Interviewer: Our target is the AbiJ-NTD3 domain-containing protein from Mycobacterium, possibly a single domain of it. We start from an 83-residue minibinder.
Target sequence: MGVPTKLITPVTRRGIFDTITLSKVLWEGRLEEPEFLARIYDLDSMPSTDSRYKSAVGDIRQHRVNNPEDWPDDWVFTDSRFGLQHGDDELVLQFLAEILHPLVRPDEEEVGRLLNAFNEALAKGRLRALPS
Starting design: MKFIVEGISFKIEDYNFYIKIYTFEFGISILLVTFIRSDGDFSDEDDADVFIKIFPNKPKEKDVEEFLEKVKEAVKEIEKEEK

Computed backbone of the complex, before any changes:
Amino acid sequence: MGVPTKLITPVTRRGIFDTITLSKVLWEGRLEEPEFLARIYDLDSMPSTDSRYKSAVGDIRQHRVNNPEDWPDDWVFTDSRFGLQHGDDELVLQFLAEILHPLVRPDEEEVGRLLNAFNEALAKGRLRALPS
Amino acid sequence: MKFIVEGISFKIEDYNFYIKIYTFEFGISILLVTFIRSDGDFSDEDDADVFIKIFPNKPKEKDVEEFLEKVKEAVKEIEKEEK
Repeated sequence: MGVPTKLITPVTRRGIFDTITLSKVLWEGRLEEPEFLARIYDLDSMPSTDSRYKSAVGDIRQHRVNNPEDWPDDWVFTDSRFGLQHGDDELVLQFLAEILHPLVRPDEEEVGRLLNAFNEALAKGRLRALPS
Repeated sequence: MKFIVEGISFKIEDYNFYIKIYTFEFGISILLVTFIRSDGDFSDEDDADVFIKIFPNKPKEKDVEEFLEKVKEAVKEIEKEEK
């Protein structure tokens, strides 16, 4: 009997994502949000939600970089294009791992602190949506 | 980004345990452990408890075993709360 391919429920995924925000860090680090997401996804092949743009690069840049008040700071979690809430387990775990990537966060001491903070929150089990 | 995933399952009494290790190209590994009651009484929408530990390098067998012991202890505490 094989290991199931989808073990992380949407409630748990919200808990994982909320752990990032409680650490008071920008998940994209030194990058812009579309630059971070392009490390994981092919944004050029992903549809835009804004008719002015051909692909996701354009709508994300417009609504998170040029006019950041357009979308809430947790927009990426509920955006179905990125699979964090409802996609494969690997997508939410890749997102979490990429936050610690040296190109995103070159300061090794900061990475160490974040890794410890994530483990403090995530290793206890009972991952739930955390108060914002 | 490239990663390798390894997985194993085992049953202890009334629970099925699932363990996955995701090893990412830049060195970070994520260990995922979950358990689900095997008697089939929980609803399709019940959340499984998920235990996650992030390692800066691929963990050694001893590190995985140490985490699994902590998960087993946590499962005992969950069972006590259910009465």
Where does the binder sit?

Designer: On a largely greasy site. The target's helices supply L93, L96, A97, L100, L115, F118 and L122, and its loops add V3, P4, L7 and I8. Charge lies among them: E90 and E98 are acidic, while R126 and R128 are basic. The starting binder covers this mostly with its strands, plus one helix. Every structure and outcome we discuss is computed, not measured, so experiments could disagree.

Interviewer: Trial 1 joins D47Y, in a loop, with I52V, on strand 4. What happens?

Designer: The pair is predicted to be harmless, and the best design so far stays as it was. D47 only grazes the target's T9, and Y47 only grazes A129 and P131. I52 lies against I16 and L122 and pairs backbone to backbone with L122 and A123; V52 keeps only L122. Valine is still greasy, which may be why the loss is tolerated.

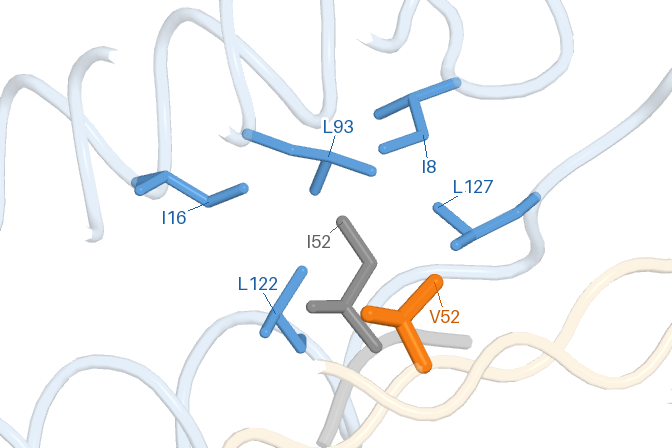
I52V in the binder, with the old side chain gray, the new one orange and target residues I8, I16, L93, L122 and L127 blue. Each close-up shows one of several predicted models, with close polar atoms joined by dashes; a bond that most other predictions lack is treated as absent in the text.

Interviewer: Trial 2 is F26S+I36V, a loop residue and a strand 3 residue.

Designer: Neither better nor worse, by the model, so neither substitution is kept. F26 rests on the target's A97, H101 and P102, whereas S26 reaches only H101. Position 36 has no steady target contact either way. The binder's I28 gains A97 and L100, which possibly makes up for the lost aromatic surface.

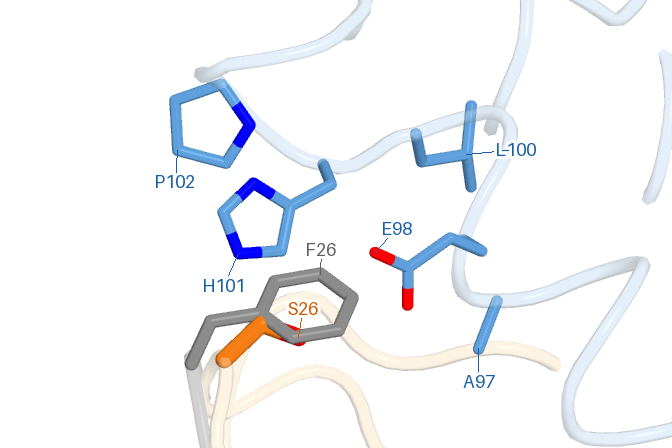
F26S in the binder, with target residues A97, E98, L100, H101 and P102.

Interviewer: In trial 3, Y18M changes strand 2. Does the tyrosine matter there?

Designer: Not measurably: the substitution is predicted to be neutral, and the best design so far keeps Y18. The tyrosine sits against V3 and P4 of the target, and M18 moves to L7 instead. Both side chains can cover greasy surface, a likely reason for the tie.

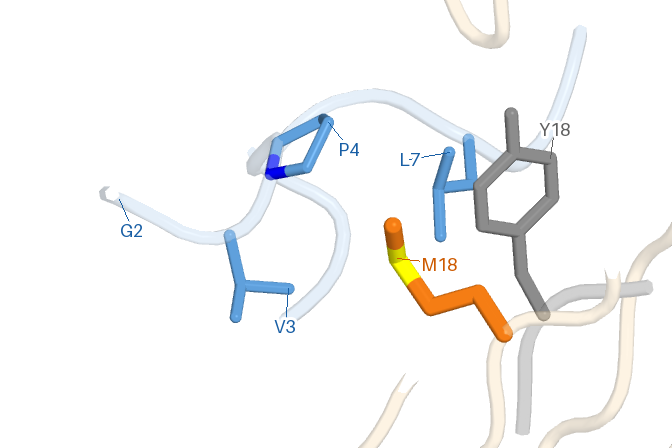
Y18M in the binder, with target residues G2, V3, P4 and L7.

Interviewer: Trial 4 goes to the helix, with F67Y.

Designer: It is predicted to leave the complex about as stable as before, and F67 stays. F67 touches the target's A123; Y67 has no steady contact. That one small contact probably contributes little.

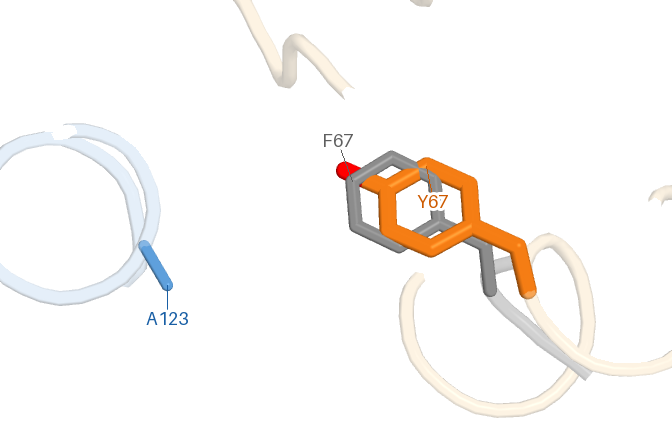
F67Y in the binder, with target residue A123.

Interviewer: Trial 5 makes four substitutions together, I8Q+F24I+I52L+K53M, on strands 1, 2 and 4.

Designer: The set is predicted to destabilize the complex badly, and none of it is carried forward. F24 leaves Q94 and A97 of the target, with I24 merely grazing A97. L52 reaches I8, L93 and L122 but loses the backbone pairing, M53 gains N119, and Q8 touches nothing steadily. Losing the aromatic ring at 24 may hurt, but the trial can't separate the four.

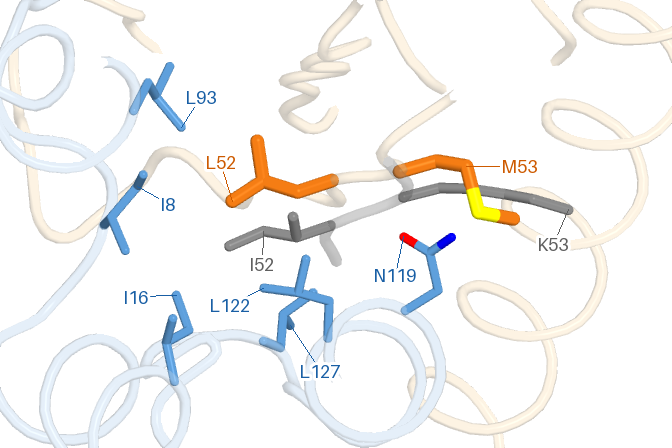
I52L and K53M in the binder, with target residues I8, I16, L93, N119, L122 and L127.

Interviewer: Trial 6 is I52R+I54F, both on strand 4.

Designer: Much less likely to bind, by the model, so both isoleucines stay. R52 hydrogen-bonds to the backbones of the target's L7 and L122, while F54 keeps the old contacts of I54 and adds N119 and L122. Even so, the whole pose shifts. A charged arginine in a greasy area is a plausible culprit, though F54 is not cleared.

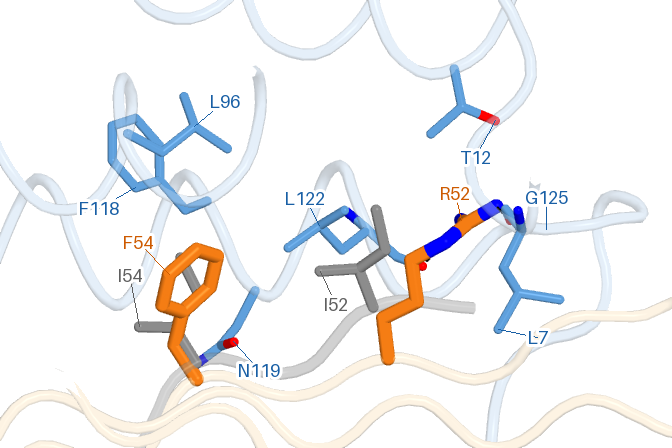
I54F and I52R in the binder, with target residues L7, T12, L96, F118, N119, L122 and G125.

Interviewer: What about trial 7, F55E, also on strand 4?

Designer: This one is predicted to be harmless, with no gain to carry forward. F55 and E55 alike only graze the target's L115. With so little contact at stake, the swap from greasy to charged probably matters little to the interface.

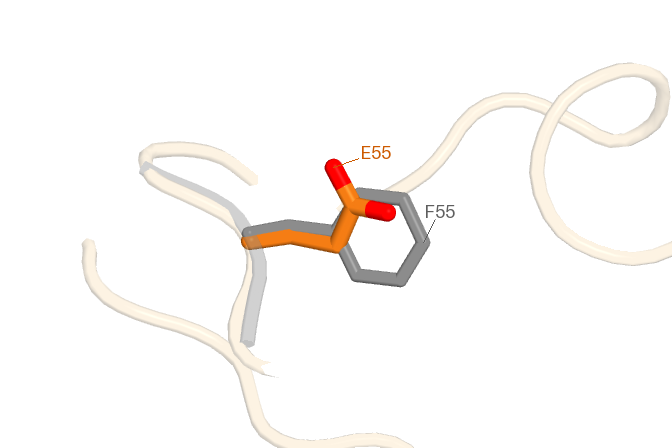
F55E in the binder, where no target residue is close enough to be drawn.

Interviewer: Trial 8 returns to strand 4 with I52Y alone.

Designer: The tyrosine is predicted to be harmful, and I52 remains. Y52 still touches L122 of the target but loses I16 and the backbone pairing, and the pose shifts. I52V loses those same contacts without a penalty, so the tyrosine's larger, more polar side chain is the likelier problem.

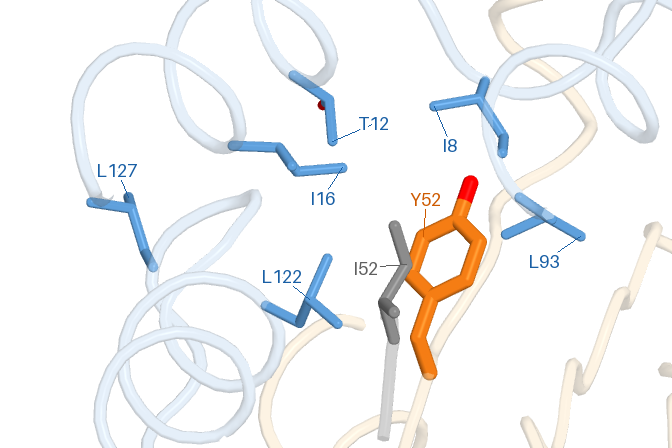
I52Y in the binder, with target residues I8, T12, I16, L93, L122 and L127.

Interviewer: Trial 9 is G7Y+S9V+L32V+I52L, spread over strands 1, 3 and 4.

Designer: Together they come out level with the best design so far, which is unchanged. Y7 settles on the target's V3, while V9 still only grazes it. V32 trades L7 for L93 and keeps I8. L52 keeps the backbone pairing with L122 and A123 but loses its side-chain contacts. The greasy swaps at 32 and 52 are similar in character, which may explain the tie.

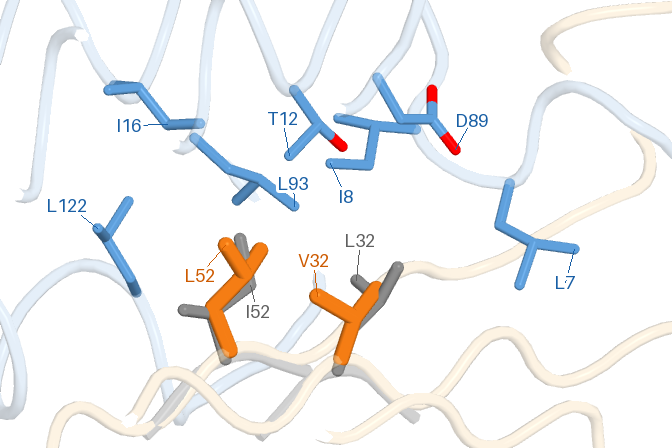
I52L and L32V in the binder, with target residues L7, I8, T12, I16, D89, L93 and L122.

Interviewer: And trial 10, M1Y, at the very start of the chain?

Designer: No real change is predicted, so M1 stays. M1's backbone hydrogen-bonds to the target's Q94, and its side chain lies on E98. Y1 turns to R39 instead, touching it and hydrogen-bonding to it, and the pose shifts. One set of contacts seems to replace another.

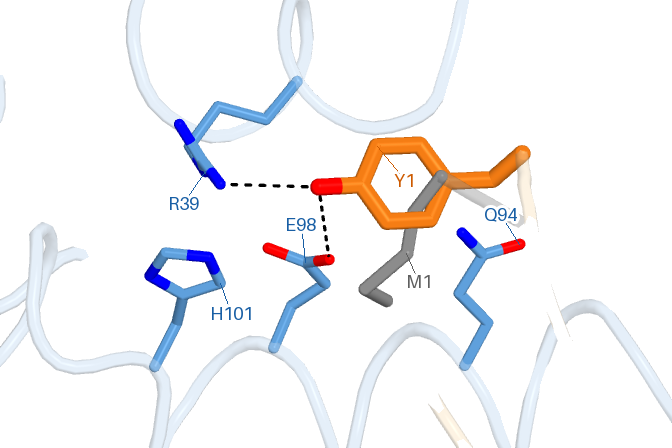
M1Y in the binder, with target residues R39, Q94, E98 and H101.

Interviewer: Trial 11 combines I8L+F24L+I28G+K53R, on strands 1 to 4.

Designer: The combination is predicted to be strongly destabilizing, and all four are dropped. L24 keeps A97 of the target but loses Q94. G28 gives up the light contacts I28 has with A97, L100 and L115. R53 gains N119, and L8 has no steady contact. Removing greasy side chain at 24 and 28 may be costly, but the blame can't be divided.

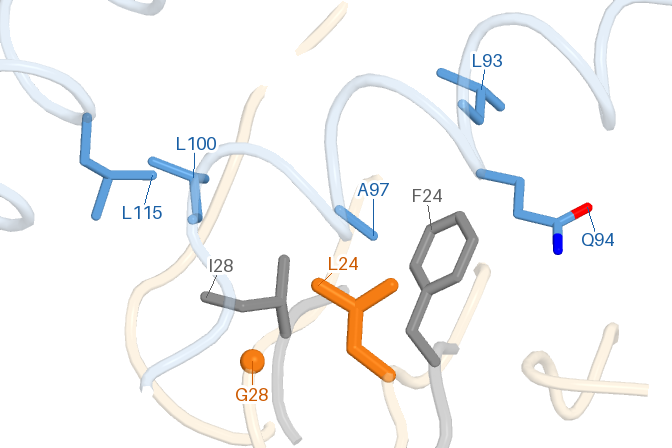
F24L and I28G in the binder, with target residues L93, Q94, A97, L100 and L115.

Interviewer: Trial 12 keeps a ring at both strand 2 positions, Y18H+F24Y.

Designer: Harmless, by the model, but not an improvement, so the starting residues stay. H18 holds V3 of the target and loses P4. Y24 still covers Q94 and A97, as F24 does. Keeping an aromatic ring at 24 probably preserves that contact.

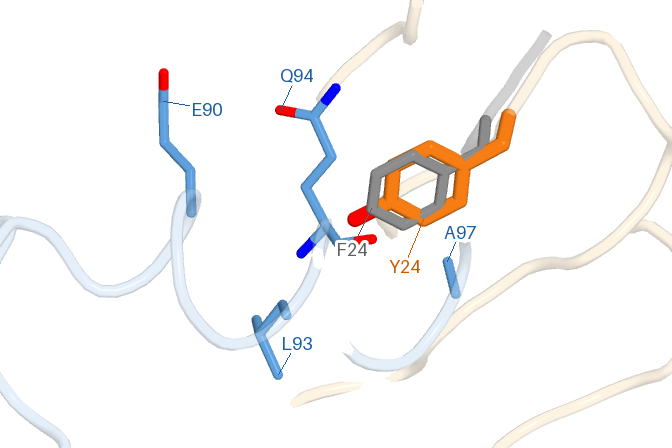
F24Y in the binder, with target residues E90, L93, Q94 and A97.

Interviewer: Trial 13 is a single loop substitution, A48V.

Designer: It is predicted to be helpful, and V48 is carried forward. A48 only brushes the target's T9, while V48 sits firmly against it. Elsewhere the binder's F42 reaches L7, and E45 hydrogen-bonds to the backbone of V11. The larger greasy side chain likely fills space that alanine leaves empty.

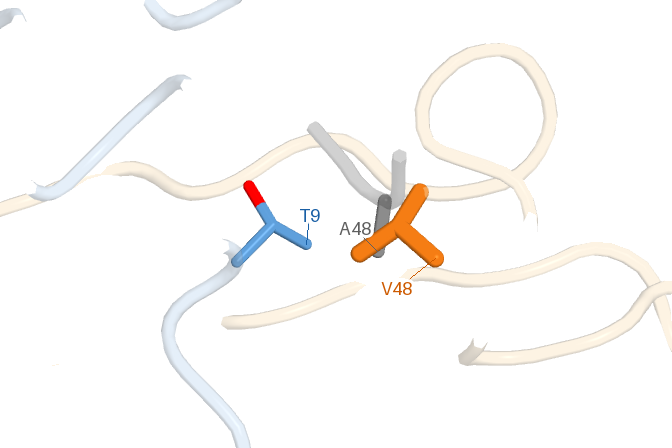
A48V in the binder, with target residue T9.

Interviewer: Trial 14 adds I8W+S43E, on strand 1 and in a loop.

Designer: The new version is more likely to bind, by the model, so both substitutions join V48. Yet neither position has steady target contact before or after. The binder's F3 gains Q94 and I54 gains L100, while I52 loses I16. These contacts don't really explain the gain, nor show which substitution brings it.

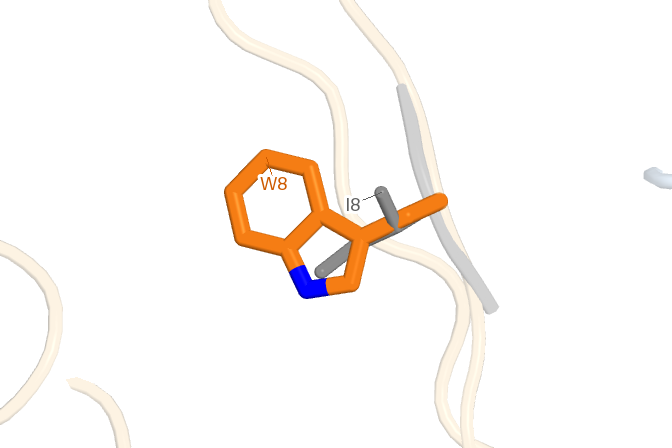
I8W in the binder, where no target residue is close enough to be drawn.

Interviewer: Trial 15 is F3Y+I21L+K53F+A74I, on strands 1, 2 and 4 and the helix.

Designer: The four are predicted to stabilize the complex further, and all are kept. Y3 holds E90 and Q94 of the target, just as F3 does. F53 now rests on N119, and I74 on K124 and R128, where K53 and A74 only graze the surface. L21 touches nothing steadily. Added greasy contact at 53 and 74 may help, but the gain belongs to the set. K20 also forms a salt bridge with E90.

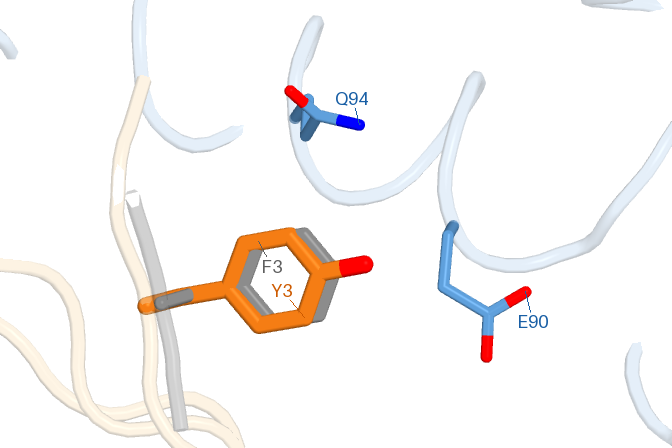
F3Y in the binder, with target residues E90 and Q94.

Interviewer: Trial 16 is Y18I+F26L, strand 2 and the loop after it.

Designer: That pair is predicted to be harmful, and both rings stay. I18 matches Y18's contacts with V3 and L7 of the target. L26 keeps H101 and P102 but loses A97 and L100. The smaller side chain at 26 may cover too little, though the K20 salt bridge with E90 goes as well.

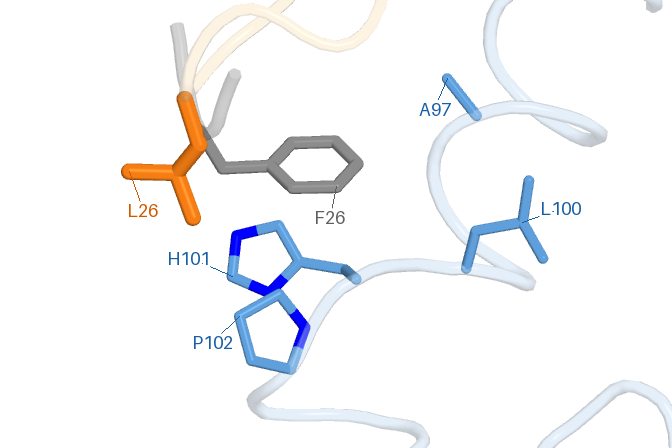
F26L in the binder, with target residues A97, L100, H101 and P102.

Interviewer: Trial 17 puts charge in the same region, with Y22D+F26R.

Designer: Far less likely to bind, by the model, and neither is kept. Y22 hydrogen-bonds to the target's E90 and covers it and L93; D22 instead places a negative charge near E90. R26 keeps only P102, and the pose shifts. Repulsion between the two acids is a reasonable suspect, but R26 may share the blame.

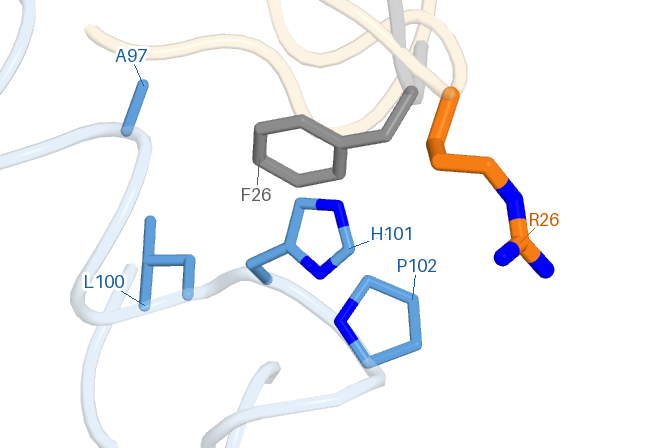
F26R in the binder, with target residues A97, L100, H101 and P102.

Interviewer: Does a bigger ring help on strand 1, as in trial 18, Y3W?

Designer: It makes no clear difference in the prediction, so Y3 stays. W3 covers the same E90 and Q94 of the target. The salt bridges from K20 to E90 and from D46 to R126 disappear, yet the outcome holds. Either ring apparently suits this spot.

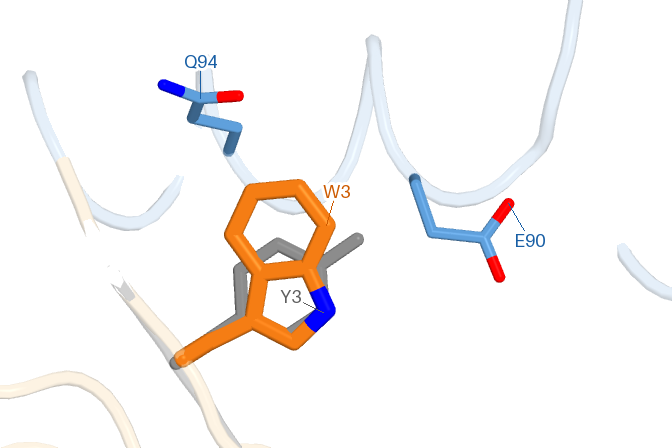
Y3W in the binder, with target residues E90 and Q94.

Interviewer: Trial 19 is T34I+I52Y, on strands 3 and 4.

Designer: The two are predicted to be severely destabilizing, and both are rejected. I34 still touches the target's L7 but can't make T34's hydrogen bond to its backbone. Y52 swaps L122 and the backbone pairing for I16, F118 and a hydrogen bond to the backbone of F118. Tyrosine also does poorly at 52 alone, so it probably contributes here, with I34 perhaps adding to the harm.

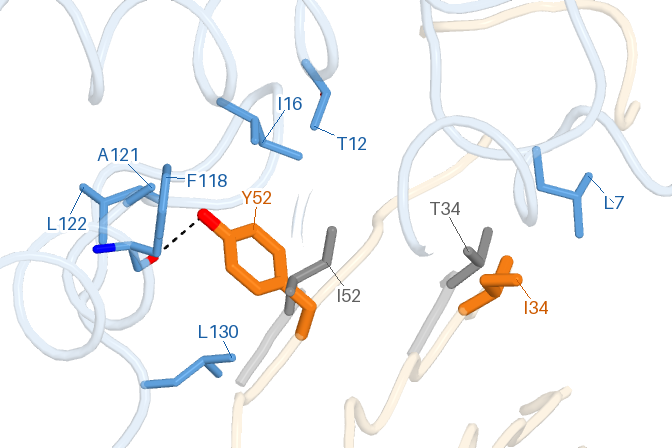
I52Y and T34I in the binder, with target residues L7, T12, I16, F118, A121, L122 and L130.

Interviewer: Which design stands at the end?

Designer: The one from trial 15, carrying F3Y, I8W, I21L, S43E, A48V, K53F and A74I. It is predicted to be far better than the start, with a confidently modelled interface.
Final design: MKYIVEGWSFKIEDYNFYIKLYTFEFGISILLVTFIRSDGDFEDEDDVDVFIFIFPNKPKEKDVEEFLEKVKEIVKEIEKEEK

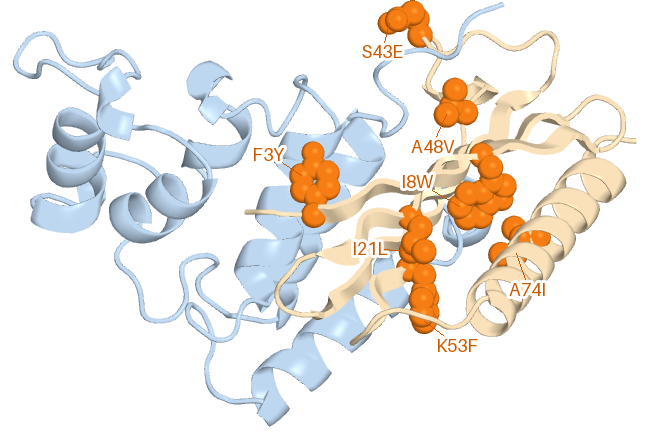
The whole final complex, target pale blue and binder pale orange, with the side chains that differ from the start as orange spheres.

Interviewer: So what does this target want from a binder?

Designer: The predictions favor a greasy strand surface with well-placed polar partners. At 52, facing L122, they favor a modest aliphatic side chain: valine and leucine each appear in a neutral trial, though leucine also appears in a harmful set, and tyrosine alone is harmful. I54 covers L96, L100, L115 and F118, and is best left alone, since its one replacement is tested only beside I52R.

At 24, against Q94 and A97, an aromatic ring looks safer: tyrosine is tolerated, while isoleucine and leucine appear only in harmful sets. At 3, phenylalanine, tyrosine and tryptophan all cover E90 and Q94. Position 26 is less clear, because serine is tolerated beside I36V, yet leucine and arginine fall in harmful pairs.

The clearest single gain is valine at 48, against T9. Greasy side chains at 53 and 74 are promising, but they're untested alone.

For charge, Y22 and K20 suit E90, although losing K20's salt bridge isn't always costly. Acids at 46, 77 and 81 pair with R126 or R128 in the final model. What to avoid is tyrosine at 52 and, more tentatively, an acid near E90 or arginine at 26 or 52.